# Side-chain substitutions in a minibinder against a bacterial acyl-CoA thioesterase

The target was a bacterial acyl-CoA thioesterase, with the sequence: MMPRDTNAQGTIFGGVILSYIDQAGAIEARRQGANIMLTVAMDKITFHQPVFVGDLVSFWTETIRIGNTSITVKVVVDVFRGNGSAQKLLVTEAQVVYVNVGEDRKPAPIRRAG

The starting minibinder was: SRPSLQIIFRRDDKGTERLELRTSDGIEAVMEFRPGSPVDVTVRYPDGRVLTFRAASFDEALDRVAALL

Folding the sequences together gives this model.
Amino acid sequence: MMPRDTNAQGTIFGGVILSYIDQAGAIEARRQGANIMLTVAMDKITFHQPVFVGDLVSFWTETIRIGNTSITVKVVVDVFRGNGSAQKLLVTEAQVVYVNVGEDRKPAPIRRAG
Amino acid sequence: SRPSLQIIFRRDDKGTERLELRTSDGIEAVMEFRPGSPVDVTVRYPDGRVLTFRAASFDEALDRVAALL
């Protein structure tokens, strides 16, 4: 994680983590056929662990629902501490809802390749 | 259904960004770029196949990568 995203104690701001959660979920939504999308909701978020500079942070995405124009993605965030621990620690979980839109920014059907 | 995806965001001290994506079935994609520059992409499959390409933009690279994962 980048140093500019930290407080005075070297902890990554929660808002920065939420931004990456949104980006990770959008990547998964694009895999599922969304193209231009709006984030419409993010919920079920509890931070269980801080994130520090030097941590290896992973975002695990799973699509949990695909509607006609929306995709809901579960994002799980874990870390390996920069101190060499082999053990993963759960940072947070979130569910993010994206709506696929056309160029007019109105909801549009999701087109899947399969 | 598509497998789950692991995503890691990295940035080095020179401003080079690296986006690492791995599916649970073992496909790995790496996108490496500076902001505003073409994106170098490497996709590695579990059977050892490697696909490399350069895309003109992040959005183009991501679209092509997302189609492969």
């Amino acid at each position: 994680m980048m140093p500019r995203d930290t407080n005075a104690q070297g902890t990554i701001f929660g808002g920065v983590i939420l931004s990456y959660i949104d980006q990770a979920g959008a990547i998964e939504a694009r895999r599922q056929g969304a193209n231009i999308m709006l984030t419409v909701a993010m919920d079920k978020i509890t931070f269980h662990q801080p994130v520090f500079v030097g941590d290896l942070v992973s975002f695990w995405t799973e699509t949990i629902r695909i509607g006609n124009t929306s995709i809901t993605v579960k994002v799980v965030v874990d870390v390996f501490r920069g101190n060499g621990s082999a053990q993963k620690l759960l940072v947070t979980e979130a569910q993010v809802v994206y709506v696929n839109v056309g160029e007019d920014r109105k909801p549009a059907p999701i087109r899947r390749a399969g | 259904s598509r497998p789950s995806l692991q995503i890691i965001f990295r940035r080095d001290d020179k401003g080079t960004e690296r986006l690492e994506l791995r599916t649970s079935d073992g496909i790995e994609a790496v996108m490496e770029f500076r902001p505003g520059s073409p994106v170098d992409v490497t996709v590695r499959y579990p059977d050892g196949r490697v696909l490399t390409f350069r895309a003109a933009s992040f959005d183009e690279a991501l679209d092509r990568v997302a189609a492969l994962l």

All structures and binding effects described here were computed rather than measured, and may be mistaken.

## The binder helix and neighbouring strand

Round 1 introduced Asp63→Tyr in the binder helix, where the aspartate formed a salt bridge with target Arg30. As long as this substitution was included, the binder was predicted to fall far short of the starting design, which remained the working design. The tyrosine only grazed target Arg30 and Asn35. Binder Asp59 also lost its bridge to Arg30, and binder Phe9 and Leu19 lost packing, so the cost may have reflected this wider loosening.

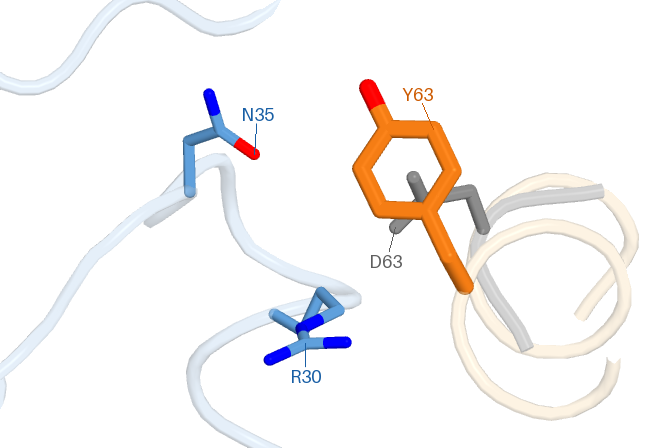
Asp63→Tyr beside target Arg30 and Asn35, with the old side chain in gray, the new in orange and target residues in blue. These views use one predicted model apiece and draw its polar contacts as dashes; a bond that most other predictions lack is treated as absent in the text.

Round 2 made Ala66→Pro, at a helical position resting against target Arg31. With proline, the binder was expected to bind much less tightly, and it could not be placed reliably on the target. Proline lacks the amide hydrogen needed for helical hydrogen bonding and probably distorted the helix.

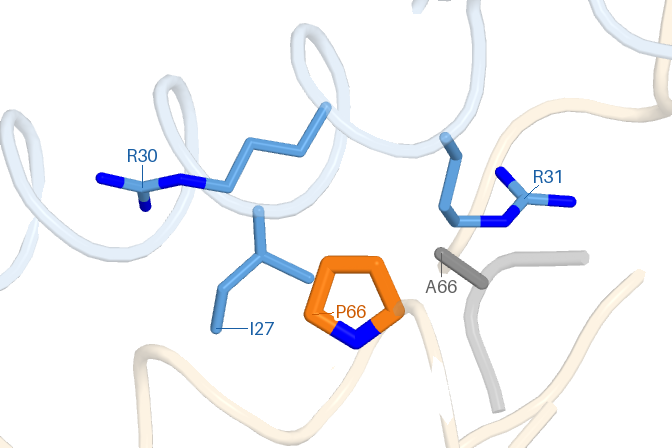
Ala66→Pro with target Ile27, Arg30 and Arg31.

Round 3 combined Ile7→Lys/Phe9→Pro/Asp63→Glu. In the binder's first strand, Ile7 packed against target Ala24 and Ile27 and paired its backbone with Phe59, while Phe9 touched target Tyr20, Gln23, Ala24 and Phe59; Asp63 bridged to target Arg30. Swapped into the working design, the set impaired predicted binding. The binder adopted a different pose in which Glu63 kept the bridge, but neither Lys7 nor Pro9 made a stable contact. A charge and a strand-breaking residue plausibly suited this largely nonpolar patch poorly, although neither was tested alone.

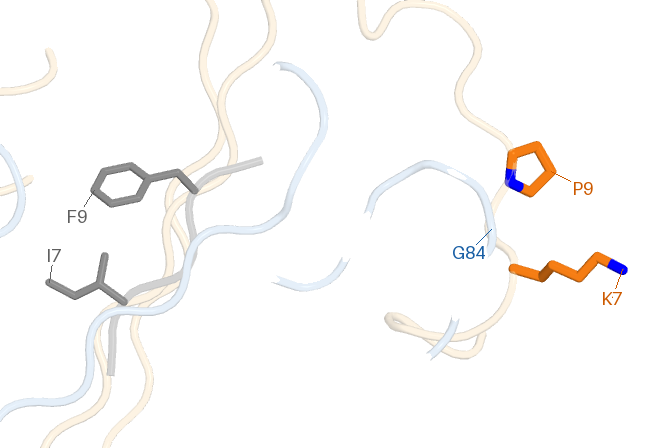
Ile7→Lys/Phe9→Pro near target Gly84, with the old binder superposed on the new pose.

Round 4 tested Asp63→Phe, again replacing a partner of target Arg30. With phenylalanine in place, predicted binding was weaker than for the working design. The ring lay against the arginine, but the salt bridges from binder positions 59 and 63 both disappeared, and packing apparently did not compensate in this pose.

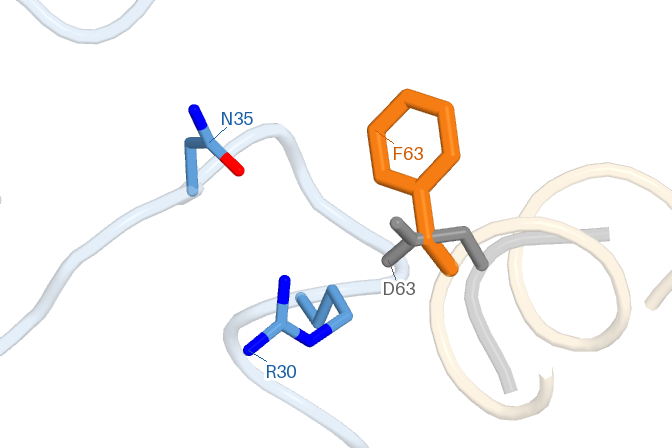
Asp63→Phe beside target Arg30 and Asn35.

## The first strand and the carboxyl terminus

Round 5 paired Gln6→Arg/Asp63→Glu. Gln6 hydrogen-bonded to target Ser58 and packed against it and Trp60, while Asp63 held target Arg30. Carrying both, the binder was predicted to underperform the working design by a wide margin. Arg6 retained the hydrogen bond and the tryptophan contact, but Glu63 scarcely reached the arginine. The pose shifted, drawing binder Phe9 from target Gln23 and Ala24 into backbone pairing with Val57. The lost bridge may have contributed, but the two effects could not be separated.

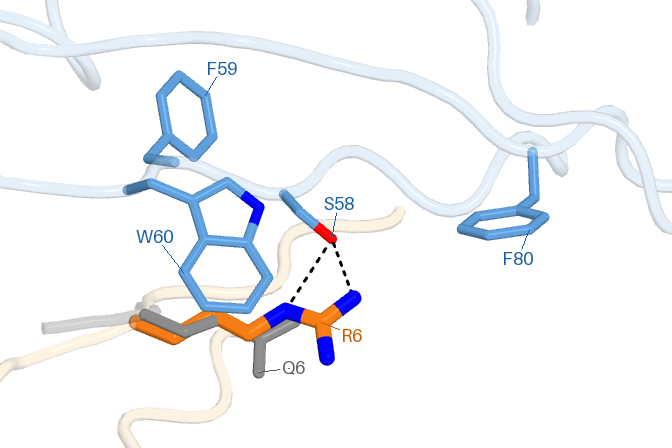
Gln6→Arg with target Ser58, Phe59, Trp60 and Phe80.

Round 6 introduced Gln6→Tyr/Arg11→Leu/Leu21→Met. Gln6 contacted target Ser58 and Trp60, Arg11 touched target Met2 near the like-charged Arg4, and Leu21, in the second strand, brushed target Ile27. The variant was expected to bind far less tightly. Tyr6 kept the packing without the hydrogen bond, Leu11 met target Met1 and Val57, and Met21 settled against Ile27. In the shifted pose, binder Phe9 and Leu19 lost contacts with the target helix, but these exchanges did not clearly explain so large a decline.

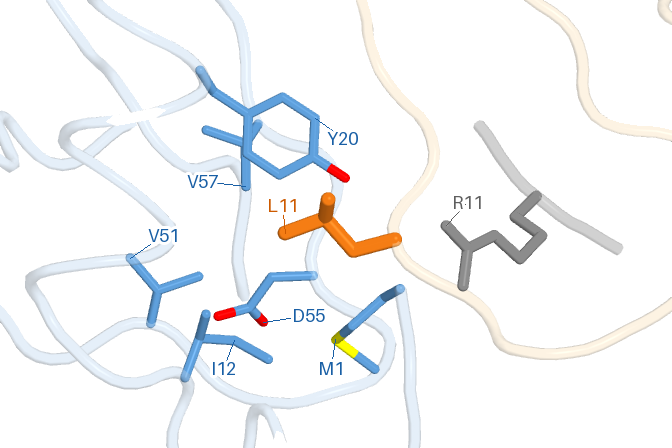
Arg11→Leu among target Met1, Ile12, Tyr20, Val51, Asp55 and Val57, with the old binder superposed on the new pose.

Round 7 made Leu5→Tyr, at a strand residue that touched target Arg31 and hydrogen-bonded through its backbone to Thr61. Placed in the working design, this substitution severely impaired predicted binding. No dependable pose emerged, possibly because the ring was too bulky for the space between the target's helix and strand.

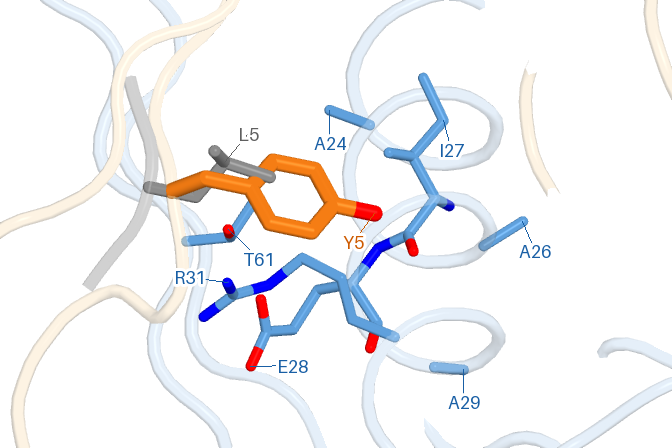
Leu5→Tyr superposed on the earlier pose, near target Ala24, Ile27, Glu28, Arg31 and Thr61.

Round 8 combined Asp63→Tyr/Leu69→Ile, altering the bridge to target Arg30 and the terminal residue, which packed against target Arg31 and bound it through the backbone. With both in place, predicted binding was weaker, so the starting sequence remained the working design. Ile69 preserved the leucine's contacts and Tyr63 lay against Arg30. Binder Leu5, Phe9 and Leu19 all lost packing, suggesting a loosening like that in round 1.

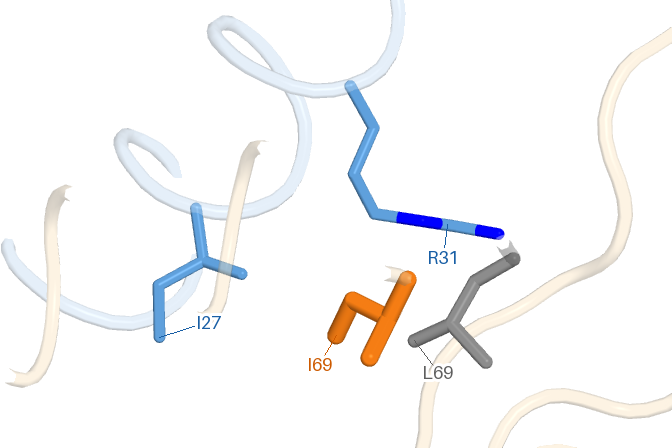
Leu69→Ile beside target Ile27 and Arg31.

## The amino terminus, loops and strand pairing

Round 9 tested Ser4→Gly at the start of the first strand, where serine made only marginal contact with target Thr61. With glycine included, the binder was predicted to outbind the working design, and the substitution was carried forward. Gly4 itself only skimmed target Glu28, Arg31 and Thr61, but the pose shifted. Binder Leu5 moved from Arg31 to Ile27, Ile7 packed against target Phe59, and Phe9 paired its backbone with target Val57. Removing the side chain may have let the strand settle along the target's sheet, although similar contacts in rounds 5 and 6 had not sufficed.

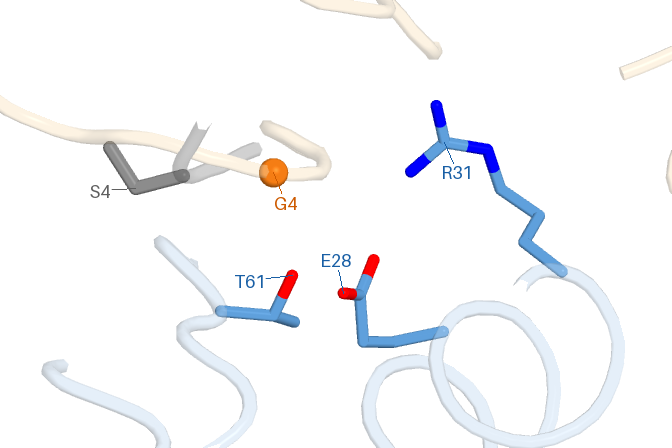
Ser4→Gly near target Glu28, Arg31 and Thr61.

Round 10 introduced Asp13→Lys/Ser24→Pro in the binder's loops. Asp13 grazed target Val53, and Ser24 had no consistent partner. With this pair, the binder was expected to bind more tightly, and both were retained. Lys13 remained peripheral and Pro24 just reached target Arg31. Elsewhere, binder Ser1 engaged target Glu62 and binder Arg2 paired with the target Thr63 backbone, while binder Glu17 lost a hydrogen bond to target Tyr20. The benefit was probably indirect, since the substituted residues' own contacts did not explain it.

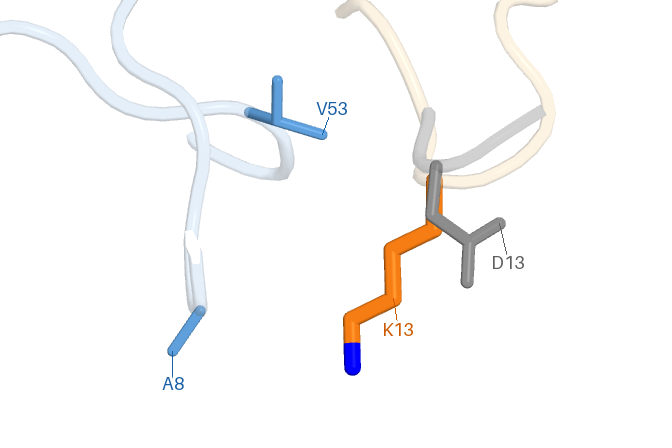
Asp13→Lys near target Ala8 and Val53.

Round 11 combined Arg2→Pro/Ile7→Met/Phe9→Tyr. All three old residues paired with the target backbone, at Thr63, Phe59 and Val57 respectively; Ile7 also packed against target Ala24 and Phe59, and Phe9 against Tyr20 and Val57. Swapped in together, the substitutions boosted predicted binding and joined the working design. Pro2 gave up its pairing, whereas Met7 and Tyr9 preserved their predecessors' contacts, with methionine also reaching target Tyr20. Binder Arg11 gained a salt bridge to target Asp5, and binder Phe58 met target Gln23. Fuller packing along the target helix may have helped, but no single substitution could be credited.

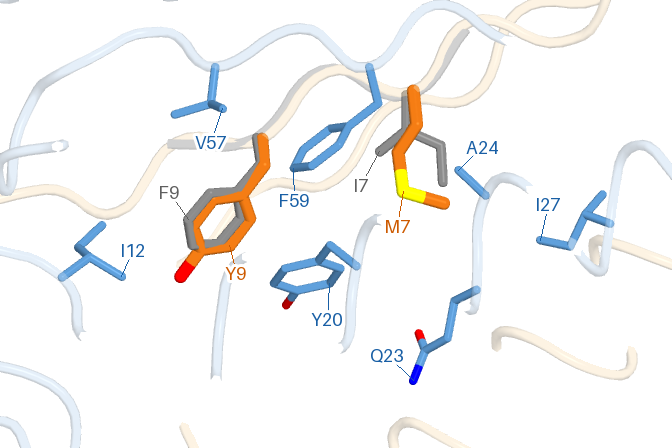
Ile7→Met/Phe9→Tyr among target Ile12, Tyr20, Gln23, Ala24, Ile27, Val57 and Phe59.

## The contact between the helices

Round 12 made Phe58→Met in the binder helix, replacing a ring that lay against target Tyr20 and Gln23. With methionine in place, predicted binding was about the same, and the working design was left unchanged. Met58 found no lasting contact and binder Leu62 left target Ile27, but binder Met7 reached Gln23, perhaps offsetting those losses.

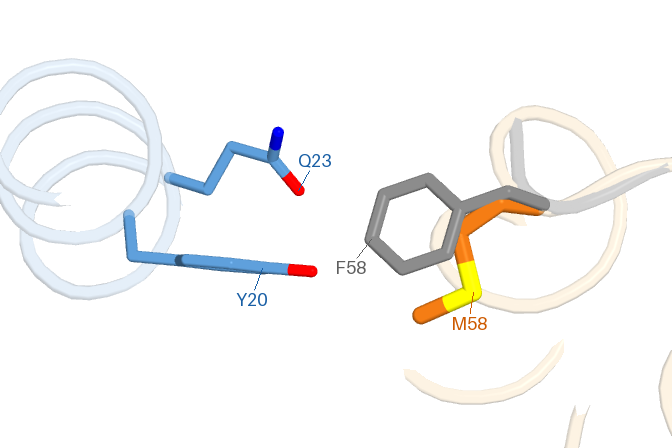
Phe58→Met beside target Tyr20 and Gln23.

Round 13 revisited Asp63→Tyr, with the aspartate still bridged to target Arg30. The variant was predicted to track the working design closely and was not adopted. Tyrosine again made little contact with the arginine, but unlike in round 1, the surrounding contacts survived. The bridge apparently mattered less once the strand was anchored more extensively.

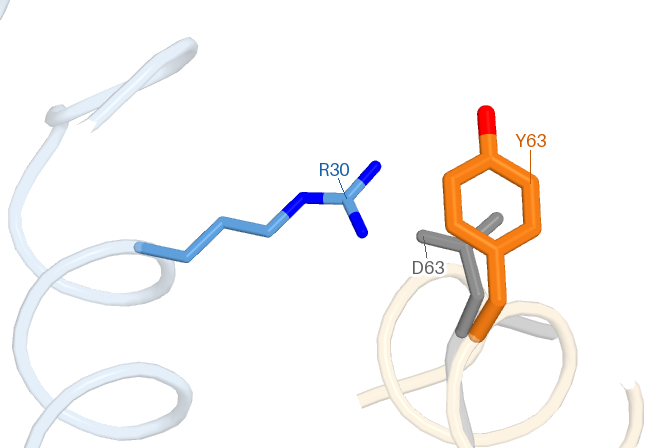
Asp63→Tyr beside target Arg30.

Round 14 introduced Leu21→Trp/Phe58→Trp/Leu62→Phe. Leu21 brushed target Ile27, Phe58 packed against target Tyr20 and Gln23, and Leu62 against Gln23 and Ile27. With these larger residues, the binder was expected to bind less tightly. Trp21 gained packing on Ile27 and Phe62 kept the leucine's partners, but Trp58 lost Tyr20 and binder Asp63 lost its salt bridge. The combined bulk may have displaced the binder helix.

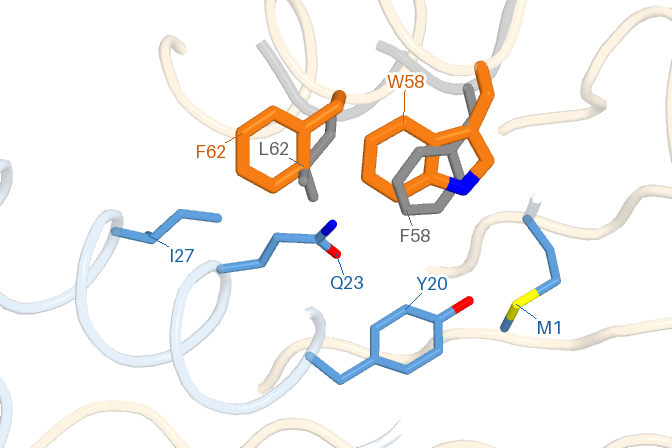
Phe58→Trp/Leu62→Phe with target Met1, Tyr20, Gln23 and Ile27.

## The strand beside target Glu28 and Trp60

Round 15 paired Pro2→Gly/Gly4→Glu. Pro2 lightly touched target Glu62, and Gly4 shared a backbone hydrogen bond with target Thr61. Introduced into the working design, the pair impaired predicted binding. Glu4 kept that bond but pressed against the like-charged target Glu28, which lost its hydrogen bond to the binder Leu5 backbone. Gly2 made no stable contact, and binder Ser1 lost contacts with target Glu62 and Thr63. Charge repulsion and a more mobile terminus were both plausible causes.

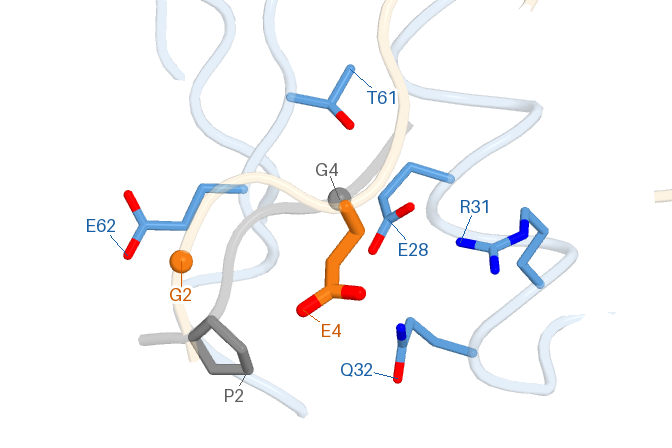
Pro2→Gly/Gly4→Glu near target Glu28, Arg31, Gln32, Thr61 and Glu62.

Round 16 tested Gln6→Arg alone, at a residue then resting on target Trp60. With arginine in place, predicted binding matched that of the working design, which was kept. Arg6 retained the tryptophan contact and added a hydrogen bond to target Ser58, while binder Phe58 lost target Gln23. Either long polar side chain seemed acceptable in this background.

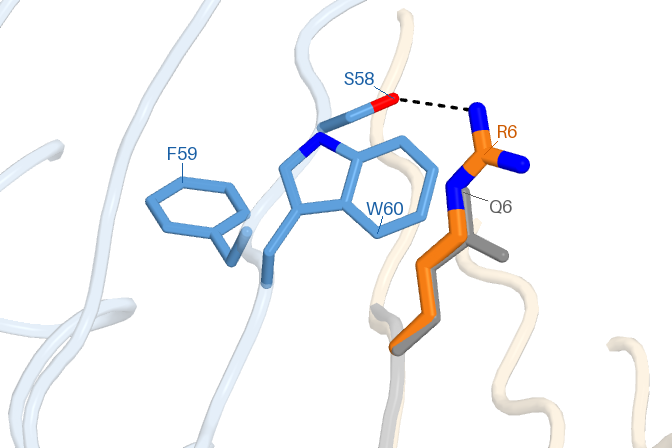
Gln6→Arg with target Ser58, Phe59 and Trp60.

## The interface as a whole

The best design, reached in round 11, carried Arg2→Pro/Ser4→Gly/Ile7→Met/Phe9→Tyr/Asp13→Lys/Ser24→Pro. It was predicted to bind far better than the starting design, through a confidently modelled interface.

Its sequence was: SPPGLQMIYRRDKKGTERLELRTPDGIEAVMEFRPGSPVDVTVRYPDGRVLTFRAASFDEALDRVAALL

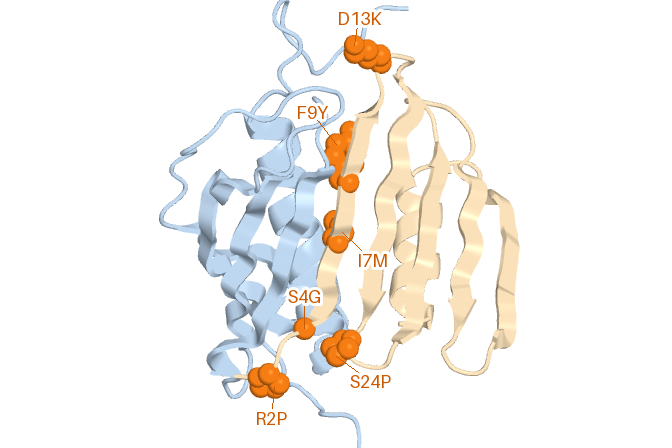
The final complex, with the target in pale blue, the binder in pale orange and side chains differing from the start as orange spheres.

The predictions favored a binder strand extending the target's sheet, with positions 4 and 5 paired to target Thr61, 7 to Phe59, 9 to Val57 and 11 to Gly54. Its side chains also had to fit the target helix: glycine at 4 beside Glu28, leucine at 5 against Ala24 and Ile27, a nonpolar residue such as methionine at 7, and an aromatic ring at 9 against Tyr20. Glutamine or arginine at 6 covered target Trp60, and arginine at 11 complemented target Asp5.

In the binder helix, the models favored phenylalanine or methionine at 58, leucine at 62 against target Gln23 and Ile27, and alanine at 66. Aspartate at 63 complemented target Arg30, and mattered most before the strand had been revised. The predictions argued against proline at 66 and tyrosine at 5. Less certainly, because these were tested only in combination, they also disfavored lysine at 7, proline at 9, an acidic residue at 4, and enlarging positions 21, 58 and 62 together.